The starting design is an antibody Fv modelled against a DUF551 domain-containing protein from Coprococcus. It sits over the target loop running from aspartate through glutamate, glutamine and arginine to tyrosine, and reaches onto the neighbouring strands. All three heavy-chain CDRs take part, along with CDR-L1 and CDR-L2.

Target sequence: MSNGWIPTTERLPDQREFIESYVQSAYAAEFLVTIEGADKATTLYYSQTGVWFDEQREPYKVVAWMPLPERYKG

Starting design: VH: QVQLVQSGAEVKKPGASVKVSCKASGYTSTNYTIHWVRQAPGQGLEWMGYIKKDGVIISYHQNFKDRVTMTRDTSISTAYMELSRLRSDDTAVYYCARVHYNPLTNPETIIWGQGTTVTVSS VL: DIVMSQSPSSLSASVGDRVTITCKSSQSLFNSYFNDNRLAWYQQKPGKSPKLLIYWASNRASGVPDRFSGSGSGTDFTLTISSLQPEDFATYYCQQSFNPWTFGQGTKLEIK

In silico complex, binder last:
Amino acid sequence: MSNGWIPTTERLPDQREFIESYVQSAYAAEFLVTIEGADKATTLYYSQTGVWFDEQREPYKVVAWMPLPERYKG
Amino acid sequence: QVQLVQSGAEVKKPGASVKVSCKASGYTSTNYTIHWVRQAPGQGLEWMGYIKKDGVIISYHQNFKDRVTMTRDTSISTAYMELSRLRSDDTAVYYCARVHYNPLTNPETIIWGQGTTVTVSS
Amino acid sequence: DIVMSQSPSSLSASVGDRVTITCKSSQSLFNSYFNDNRLAWYQQKPGKSPKLLIYWASNRASGVPDRFSGSGSGTDFTLTISSLQPEDFATYYCQQSFNPWTFGQGTKLEIK
């Protein structure tokens, strides 16, 4: 069933997850998301007020999310 | 500084297709959206759609959805707009515009390409 | 689509004049998620691409002279040029930046 995806109907990021995924330049967390109706996963920002948004400050309806993987450390 | 440089003018016959390119030059991230807007001679601005940073999210205006394809190749910082089944009322200048509202990483919020004139005539 | 209506369609004015152009949207442009109004103003000279003047109703874009200012909220917006200069001869467009973008029909400003 799950492959690390968390449906937004089950839960949203908590404060610890927000802090761990925080992007200073965006003043928001960043997560891997599935946007409603999209064919592929992408990334969006998640605001402290619970809004999923992009670099245009356009809000989106997100149906599932997960933390971004750590960068490759080769 | 960032600039958007578009491909050159095109002359096409009705029924053909045209593919316009829009290359971002200078030091840019790939985290931006490219919008396509056209302007017929003597007319106002008409939004055609956008393609987001990784090409996952694409939005076409209903008037173009059956004829337009937007793609991008982030390895060369280039976006493309292809319009098929051209007709004479597709004669216009086609613009790309880059949108990025994050002032900490990019103080220029919206910049426009120079435009590409497409003339459709029999 | 949100309909954007500009007034006037054309305008003649002299250098040094204060000019106002209005823009009305068919629905509110207020974005409650970020507390901004998704309205931009552009200047376009013949043969050139549009140039951003104002974004989010009142924010002047980089490099835009202080004589340009934007105001308004909700559905009613105004672009003001406080002291018209010869280089301000152009067509001006308002634009709302929700999806899909829509533009006003333009205001042609002619210098007497």

Every structure here, and every call on whether a mutation helps, hurts or leaves binding alone, comes from computation rather than measurement. Binder residues carry H: or L: for the heavy or light chain, and target residues have no prefix. Numbering is sequential along each chain and follows no antibody scheme.

At the centre of the site, H:T33 hydrogen-bonds to E55 and Q56, H:H35 bonds to Q56, and H:Y101 pairs its backbone with that of E55. L:F34, L:R38 and L:W56 gather around R57. CDR-H2 extends to I35, T42 and T43, while H:L104 rests on S25 and Y27 in a separate loop.

The first variant is H:N102D + L:Y33D. H:N102 grazes S25, and L:Y33 lies against V51 and P59. For this variant, the interface is predicted to bind about as well as in the starting design, which remains the running best. L:D33 keeps V51 but loses P59, suggesting that the ring's contact with the proline is dispensable.

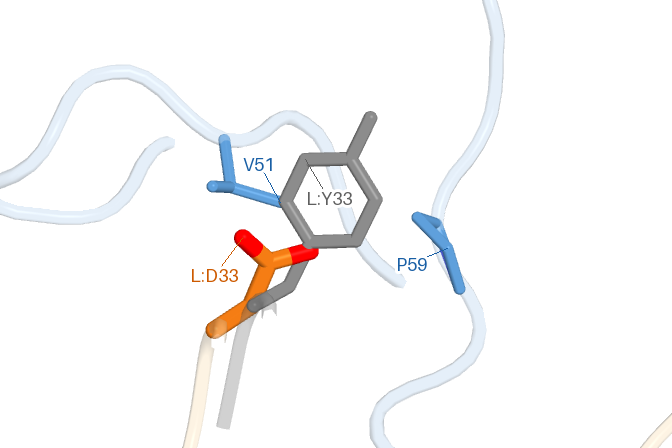
L:Y33D beside target V51 and P59, with the old side chain gray, the new one orange and target residues blue. These views use one predicted model apiece and draw its polar contacts as dashes; the text goes by what most predictions agree on, which may be fewer bonds.

H:H35I + H:Y101L replaces the histidine bonded to Q56 and the tyrosine that leans on Q56 and pairs with the E55 backbone. In this variant, the modelled bond with the target is about as strong as in the running best, so neither mutation is kept. H:I35 has no steady contact, and H:L101 touches E55 without the backbone bond. A new hydrogen bond from H:K52 to Q56 may offset some of the loss.

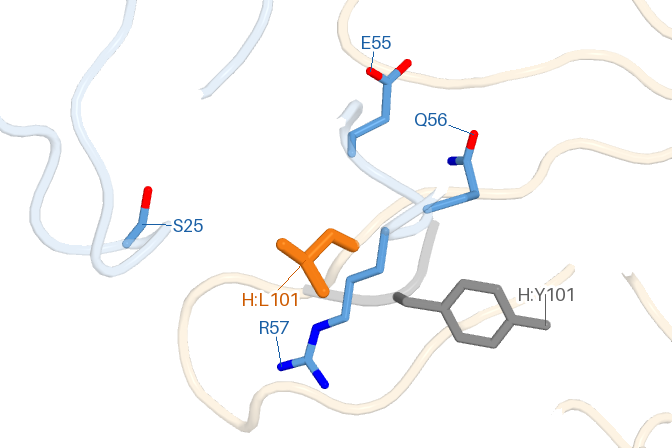
H:Y101L with target S25, E55, Q56 and R57.

H:Y32F + L:N99P changes residues that only brush E55 and E58, respectively. The predicted consequence is strengthened binding, and the pair enters the running best. Both new side chains stay marginal. Elsewhere, L:F34 gains V51, while H:N31 loses its bond to Y45 and H:K52 its salt bridge to E55. These contacts do not explain the gain, and neither mutation can be credited alone.

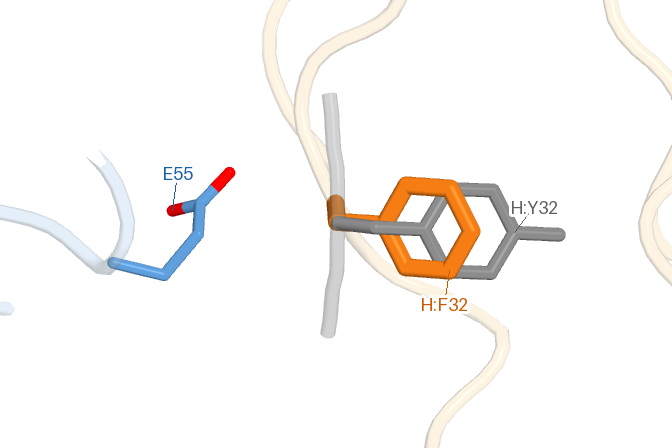
H:Y32F beside target E55.

L:F34I alters the CDR-L1 ring lying against V51, F53 and R57. What it does to predicted binding is weaken it greatly, and it is dropped. The complex can no longer be placed with confidence. A flat ring probably covers this hydrophobic patch and the arginine in a way that branched isoleucine cannot.

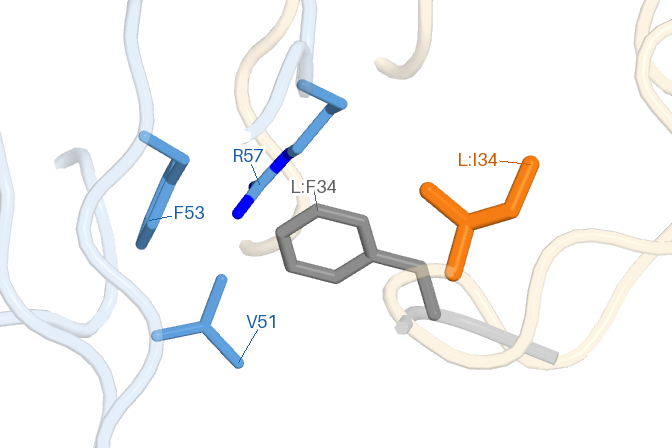
L:F34I laid onto the earlier design's pose, with target V51, F53 and R57.

H:L104F + L:F34E changes the same ring along with the leucine resting on Q24, S25 and Y27. Grafting the pair onto the running best sharply loosens its computed grip, so it is set aside. No reliable binding geometry emerges. A charge in place of the L:F34 ring is a plausible cause, though H:L104F may contribute.

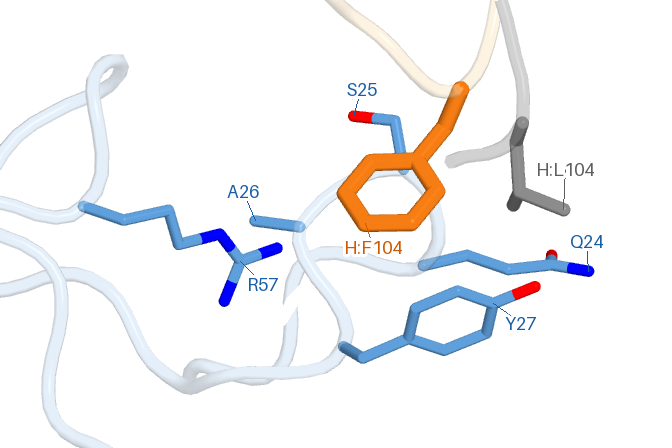
H:L104F with target Q24, S25, A26, Y27 and R57.

L:F34V + L:P99V puts valine in place of both the ring on V51, F53 and R57 and the proline near E58. For this variant, the interface is predicted to bind far worse, and the running best stands. Again the model finds no dependable pose, consistent with a small aliphatic side chain failing to replace the ring, although the proline's share is unknown.

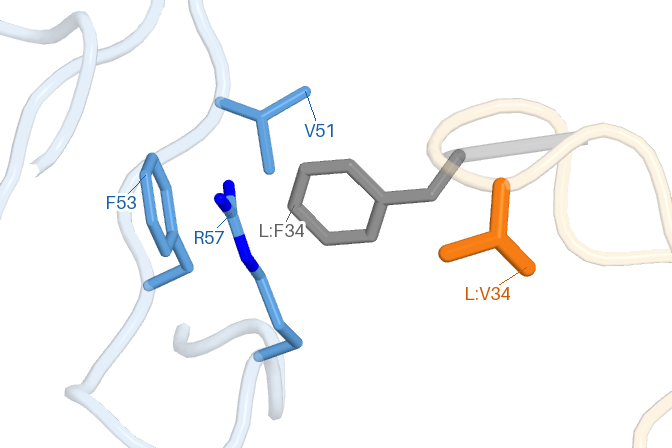
L:F34V with target V51, F53 and R57.

H:F32Y + H:K52S restores tyrosine at a position grazing E55 and removes a lysine that salt-bridges D54 and touches Y60. The modelled bond with the target is stronger than in the running best, which this variant replaces. H:S52 hardly reaches E55, but H:K53 now salt-bridges that glutamate and H:Y50 hydrogen-bonds to Y60. The small serine may give its neighbours room to engage, though it is not tested alone.

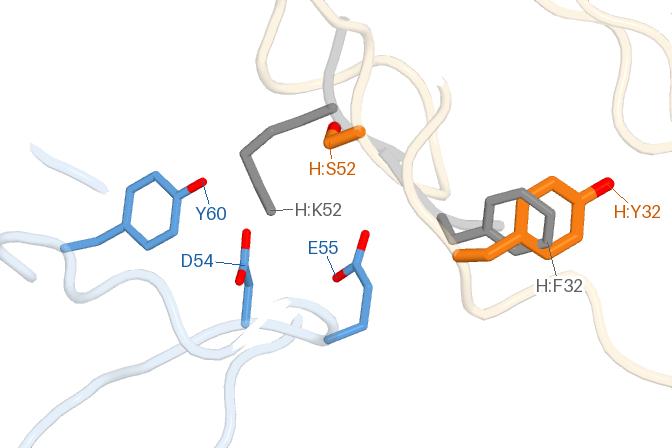
H:K52S and H:F32Y with target D54, E55 and Y60.

L:S97A trims a CDR-L3 serine in faint contact with E58. The expected consequence is roughly preserved binding, and the serine stays. The alanine makes no lasting contact, and H:L104 slips off Q24 and S25, so those interactions appear to matter little.

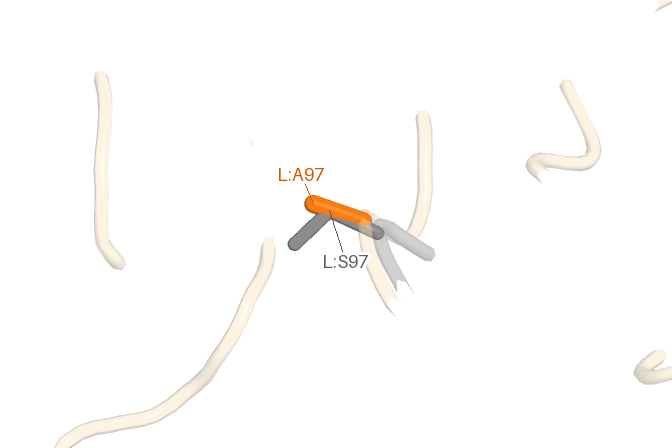
L:S97A, with no target residue close enough to draw.

H:I57L + H:L104D alters the CDR-H2 isoleucine on I35 and Y60 and the CDR-H3 leucine on Q24, S25 and Y27. What the pair does to predicted binding is leave it about as is, and it is not adopted. H:L57 keeps both partners, as suits a conservative swap. H:D104 engages only Y27, but adds a hydrogen bond that may compensate.

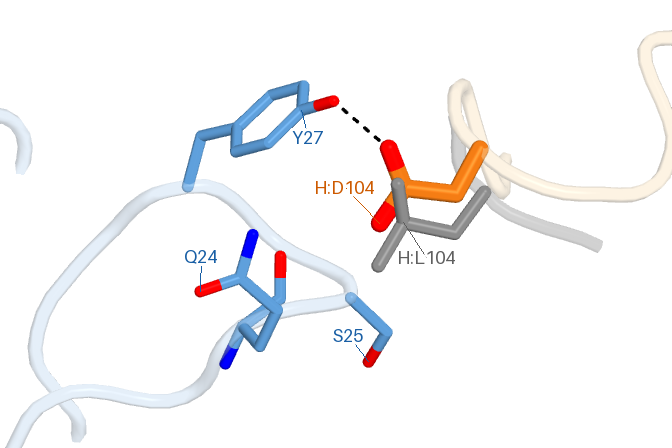
H:L104D with target Q24, S25 and Y27.

H:L104H + L:Y33F changes that leucine again and removes the hydroxyl from the tyrosine on V51 and P59. Grafting them onto the running best leaves its modelled grip essentially unchanged, so neither is carried forward. H:H104 keeps the leucine's contacts and hydrogen-bonds to Y27 and the Q24 backbone, while L:F33 sits as the tyrosine does. The added bonds may merely replace bonds to water.

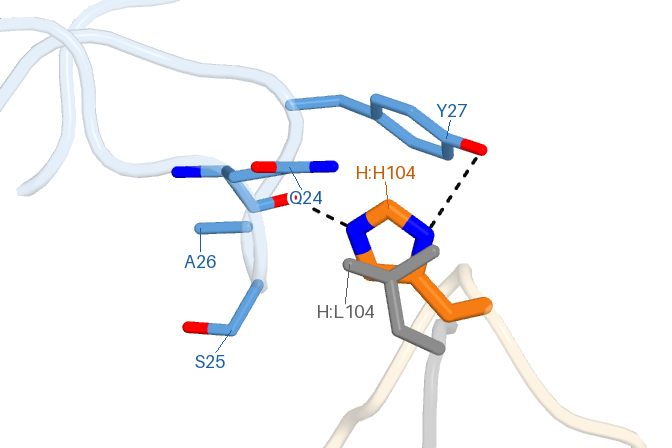
H:L104H with target Q24, S25, A26 and Y27.

H:I57L + H:Y101E pairs the swap beside I35 and Y60 with a change to the tyrosine that now leans on R57 and bonds to the E55 backbone. For this variant, the interface is predicted to bind worse, and it is dropped. Both positions keep their partners and H:E101 adds Q56, so lost contacts are not the explanation. Since H:I57L is tolerated in another pairing, suspicion falls on placing a carboxylate against an acidic loop.

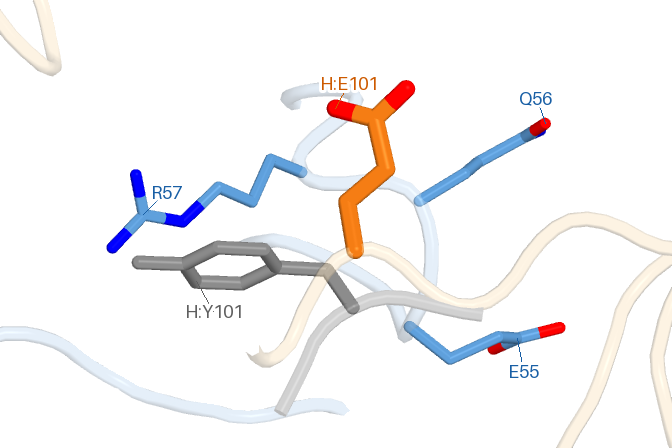
H:Y101E with target E55, Q56 and R57.

H:N31L + H:V99N replaces an asparagine bonded to Y45 and a valine against Q56. The computed bond with the target is about as strong as in the running best, which is retained. H:N99 gains a hydrogen bond to Q56, while H:L31 lets go of Y45, H:Y50 loses its bond to Y60 and H:K53 its salt bridge. Gains and losses may roughly cancel.

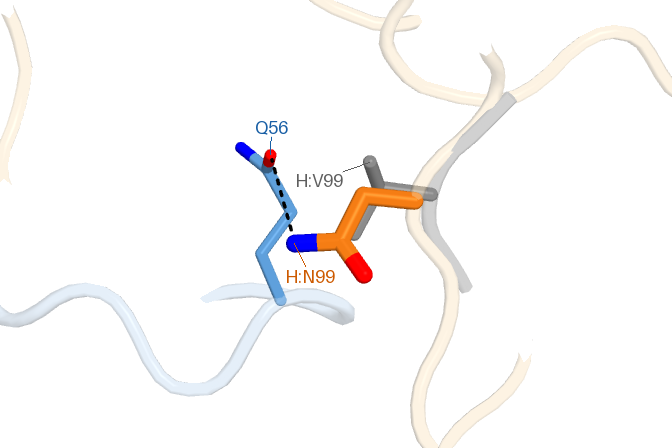
H:V99N beside target Q56.

H:K53H + H:I57Y changes the lysine linking the T43 backbone to E55 and the isoleucine on I35 and Y60. The predicted consequence is weakened binding, and the pair is discarded. H:H53 still reaches T43 and E55 but forms no salt bridge, and H:T33 loses its bond to E55. H:Y57 keeps both partners. Losing the long, positive side chain is a likely cost, though the tyrosine's bulk cannot be excluded.

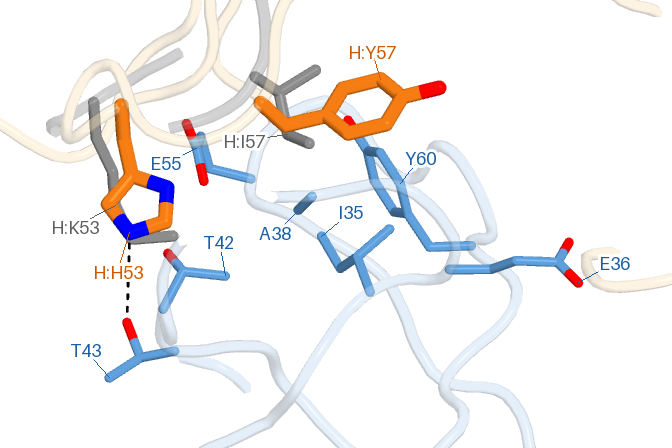
H:K53H and H:I57Y with target residues including I35, T43, E55 and Y60.

H:Y101H + L:F34E alters two rings that touch R57, the first also bonded to the E55 backbone and the second lying on F53. What this does to modelled binding is weaken it severely, so the running best holds. No trustworthy pose results. That matches the other L:F34 replacements and leaves the histidine's own effect unknown.

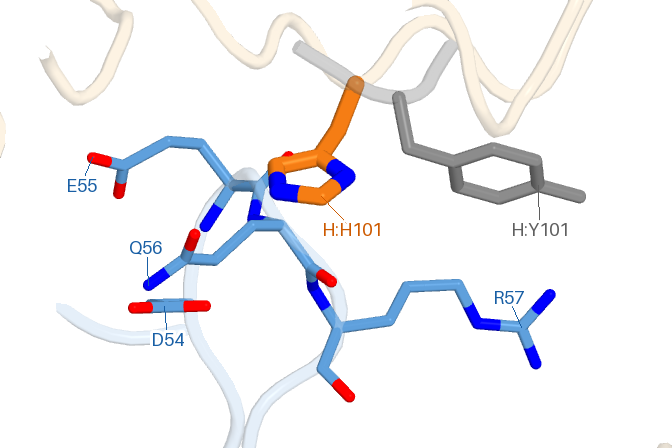
H:Y101H laid onto the earlier design's pose, with target D54, E55, Q56 and R57.

H:K53N + H:Y101K replaces the lysine on T43 and E55 and the tyrosine on E55 and R57. Grafting the pair onto the running best greatly loosens its predicted grip, and it is rejected. The placement is too uncertain to read contacts from. Disturbing two partners of E55 together may be the cause, and a lysine at the new position does not appear to make up for it.

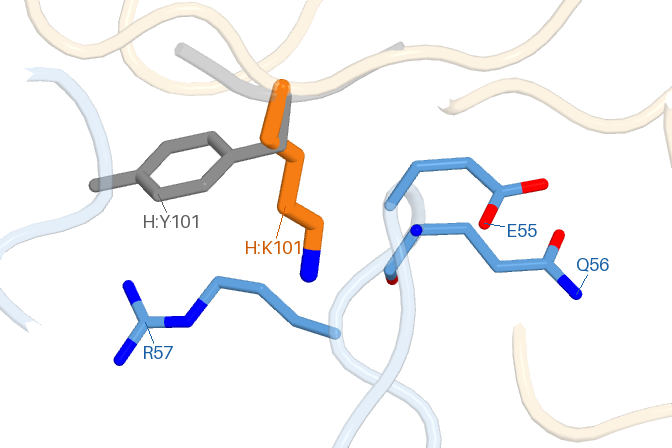
H:Y101K laid onto the earlier design's pose, with target E55, Q56 and R57.

H:T33Q + H:Y50D changes the threonine that bonds to E55 and touches Q56, and the tyrosine bonded to Y60. For this variant, the interface is expected to bind far worse, and neither mutation is kept. H:Q33 bonds to D54 and still contacts E55 and Q56, but H:D50 has no stable partner. The lost tyrosine and an extra negative charge near the acidic loop could both be responsible, as could the longer glutamine.

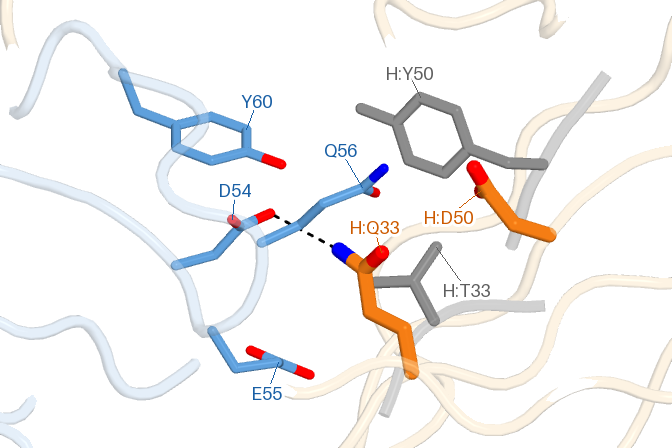
H:T33Q and H:Y50D with target D54, E55, Q56 and Y60.

H:E108L replaces a CDR-H3 glutamate that has no steady contact with the target. In this variant, the predicted bond is stronger than in the running best, and the mutation is carried forward. H:L108 only skims Q56, but H:Y101 now settles against that glutamine. Removing a negative charge may ease repulsion from the acidic loop, or leucine may help shape CDR-H3.

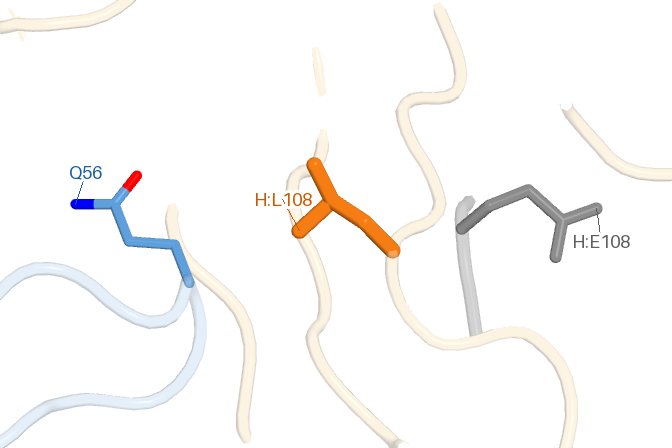
H:E108L beside target Q56.

H:Y101I changes the tyrosine that now lies against F53, Q56 and R57 while pairing with the E55 backbone. The computed consequence is greatly weakened binding, so the tyrosine stays. Isoleucine keeps all of these but F53. In addition, H:P103 leaves Y27, and the salt bridges from L:D36 to R57 and L:R38 to E58 disappear. The tyrosine probably supports the surrounding interface. Leucine is tolerated alongside H:H35I in an earlier background, so shape or context may matter more than aromaticity itself.

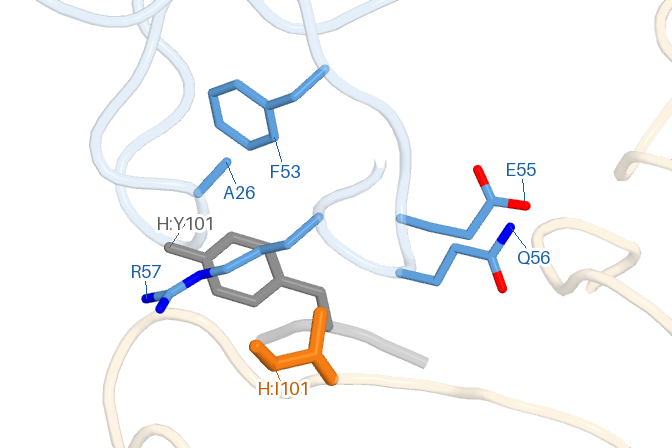
H:Y101I with target A26, F53, E55, Q56 and R57.

The best design overall is the starting design with H:K52S + H:E108L + L:N99P. It is predicted to bind far better than the start, and its interface is modelled with confidence.

Final design: VH: QVQLVQSGAEVKKPGASVKVSCKASGYTSTNYTIHWVRQAPGQGLEWMGYISKDGVIISYHQNFKDRVTMTRDTSISTAYMELSRLRSDDTAVYYCARVHYNPLTNPLTIIWGQGTTVTVSS VL: DIVMSQSPSSLSASVGDRVTITCKSSQSLFNSYFNDNRLAWYQQKPGKSPKLLIYWASNRASGVPDRFSGSGSGTDFTLTISSLQPEDFATYYCQQSFPPWTFGQGTKLEIK

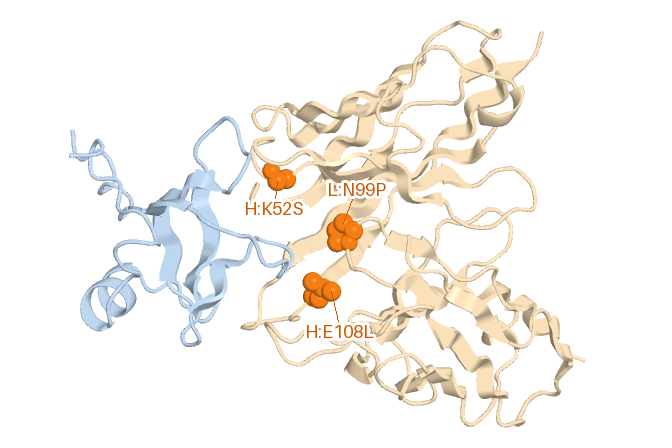
The whole final complex, with the target pale blue, the binder pale orange and side chains that differ from the start as orange spheres.

The predictions favor a binder that encloses the target's D54 to Y60 loop with both chains. Phenylalanine at L:34 covers V51, F53 and R57, and every variant replacing it fares far worse. Tyrosine at H:101 meets F53, Q56 and R57 while its backbone holds E55. Around these, the favored arrangement has a long positive side chain at H:53 for E55, threonine at H:33, tyrosine at H:50 for Y60 and a small residue at H:52, although these preferences all come from paired mutations. Leucine is favored over glutamate at H:108. H:104 and L:33 accept varied chemistry, and extra hydrogen bonds from H:104 bring no evident gain. The changes to avoid are removing the L:34 ring, putting isoleucine or a charge at H:101, and placing acidic side chains where they face the target's acidic loop.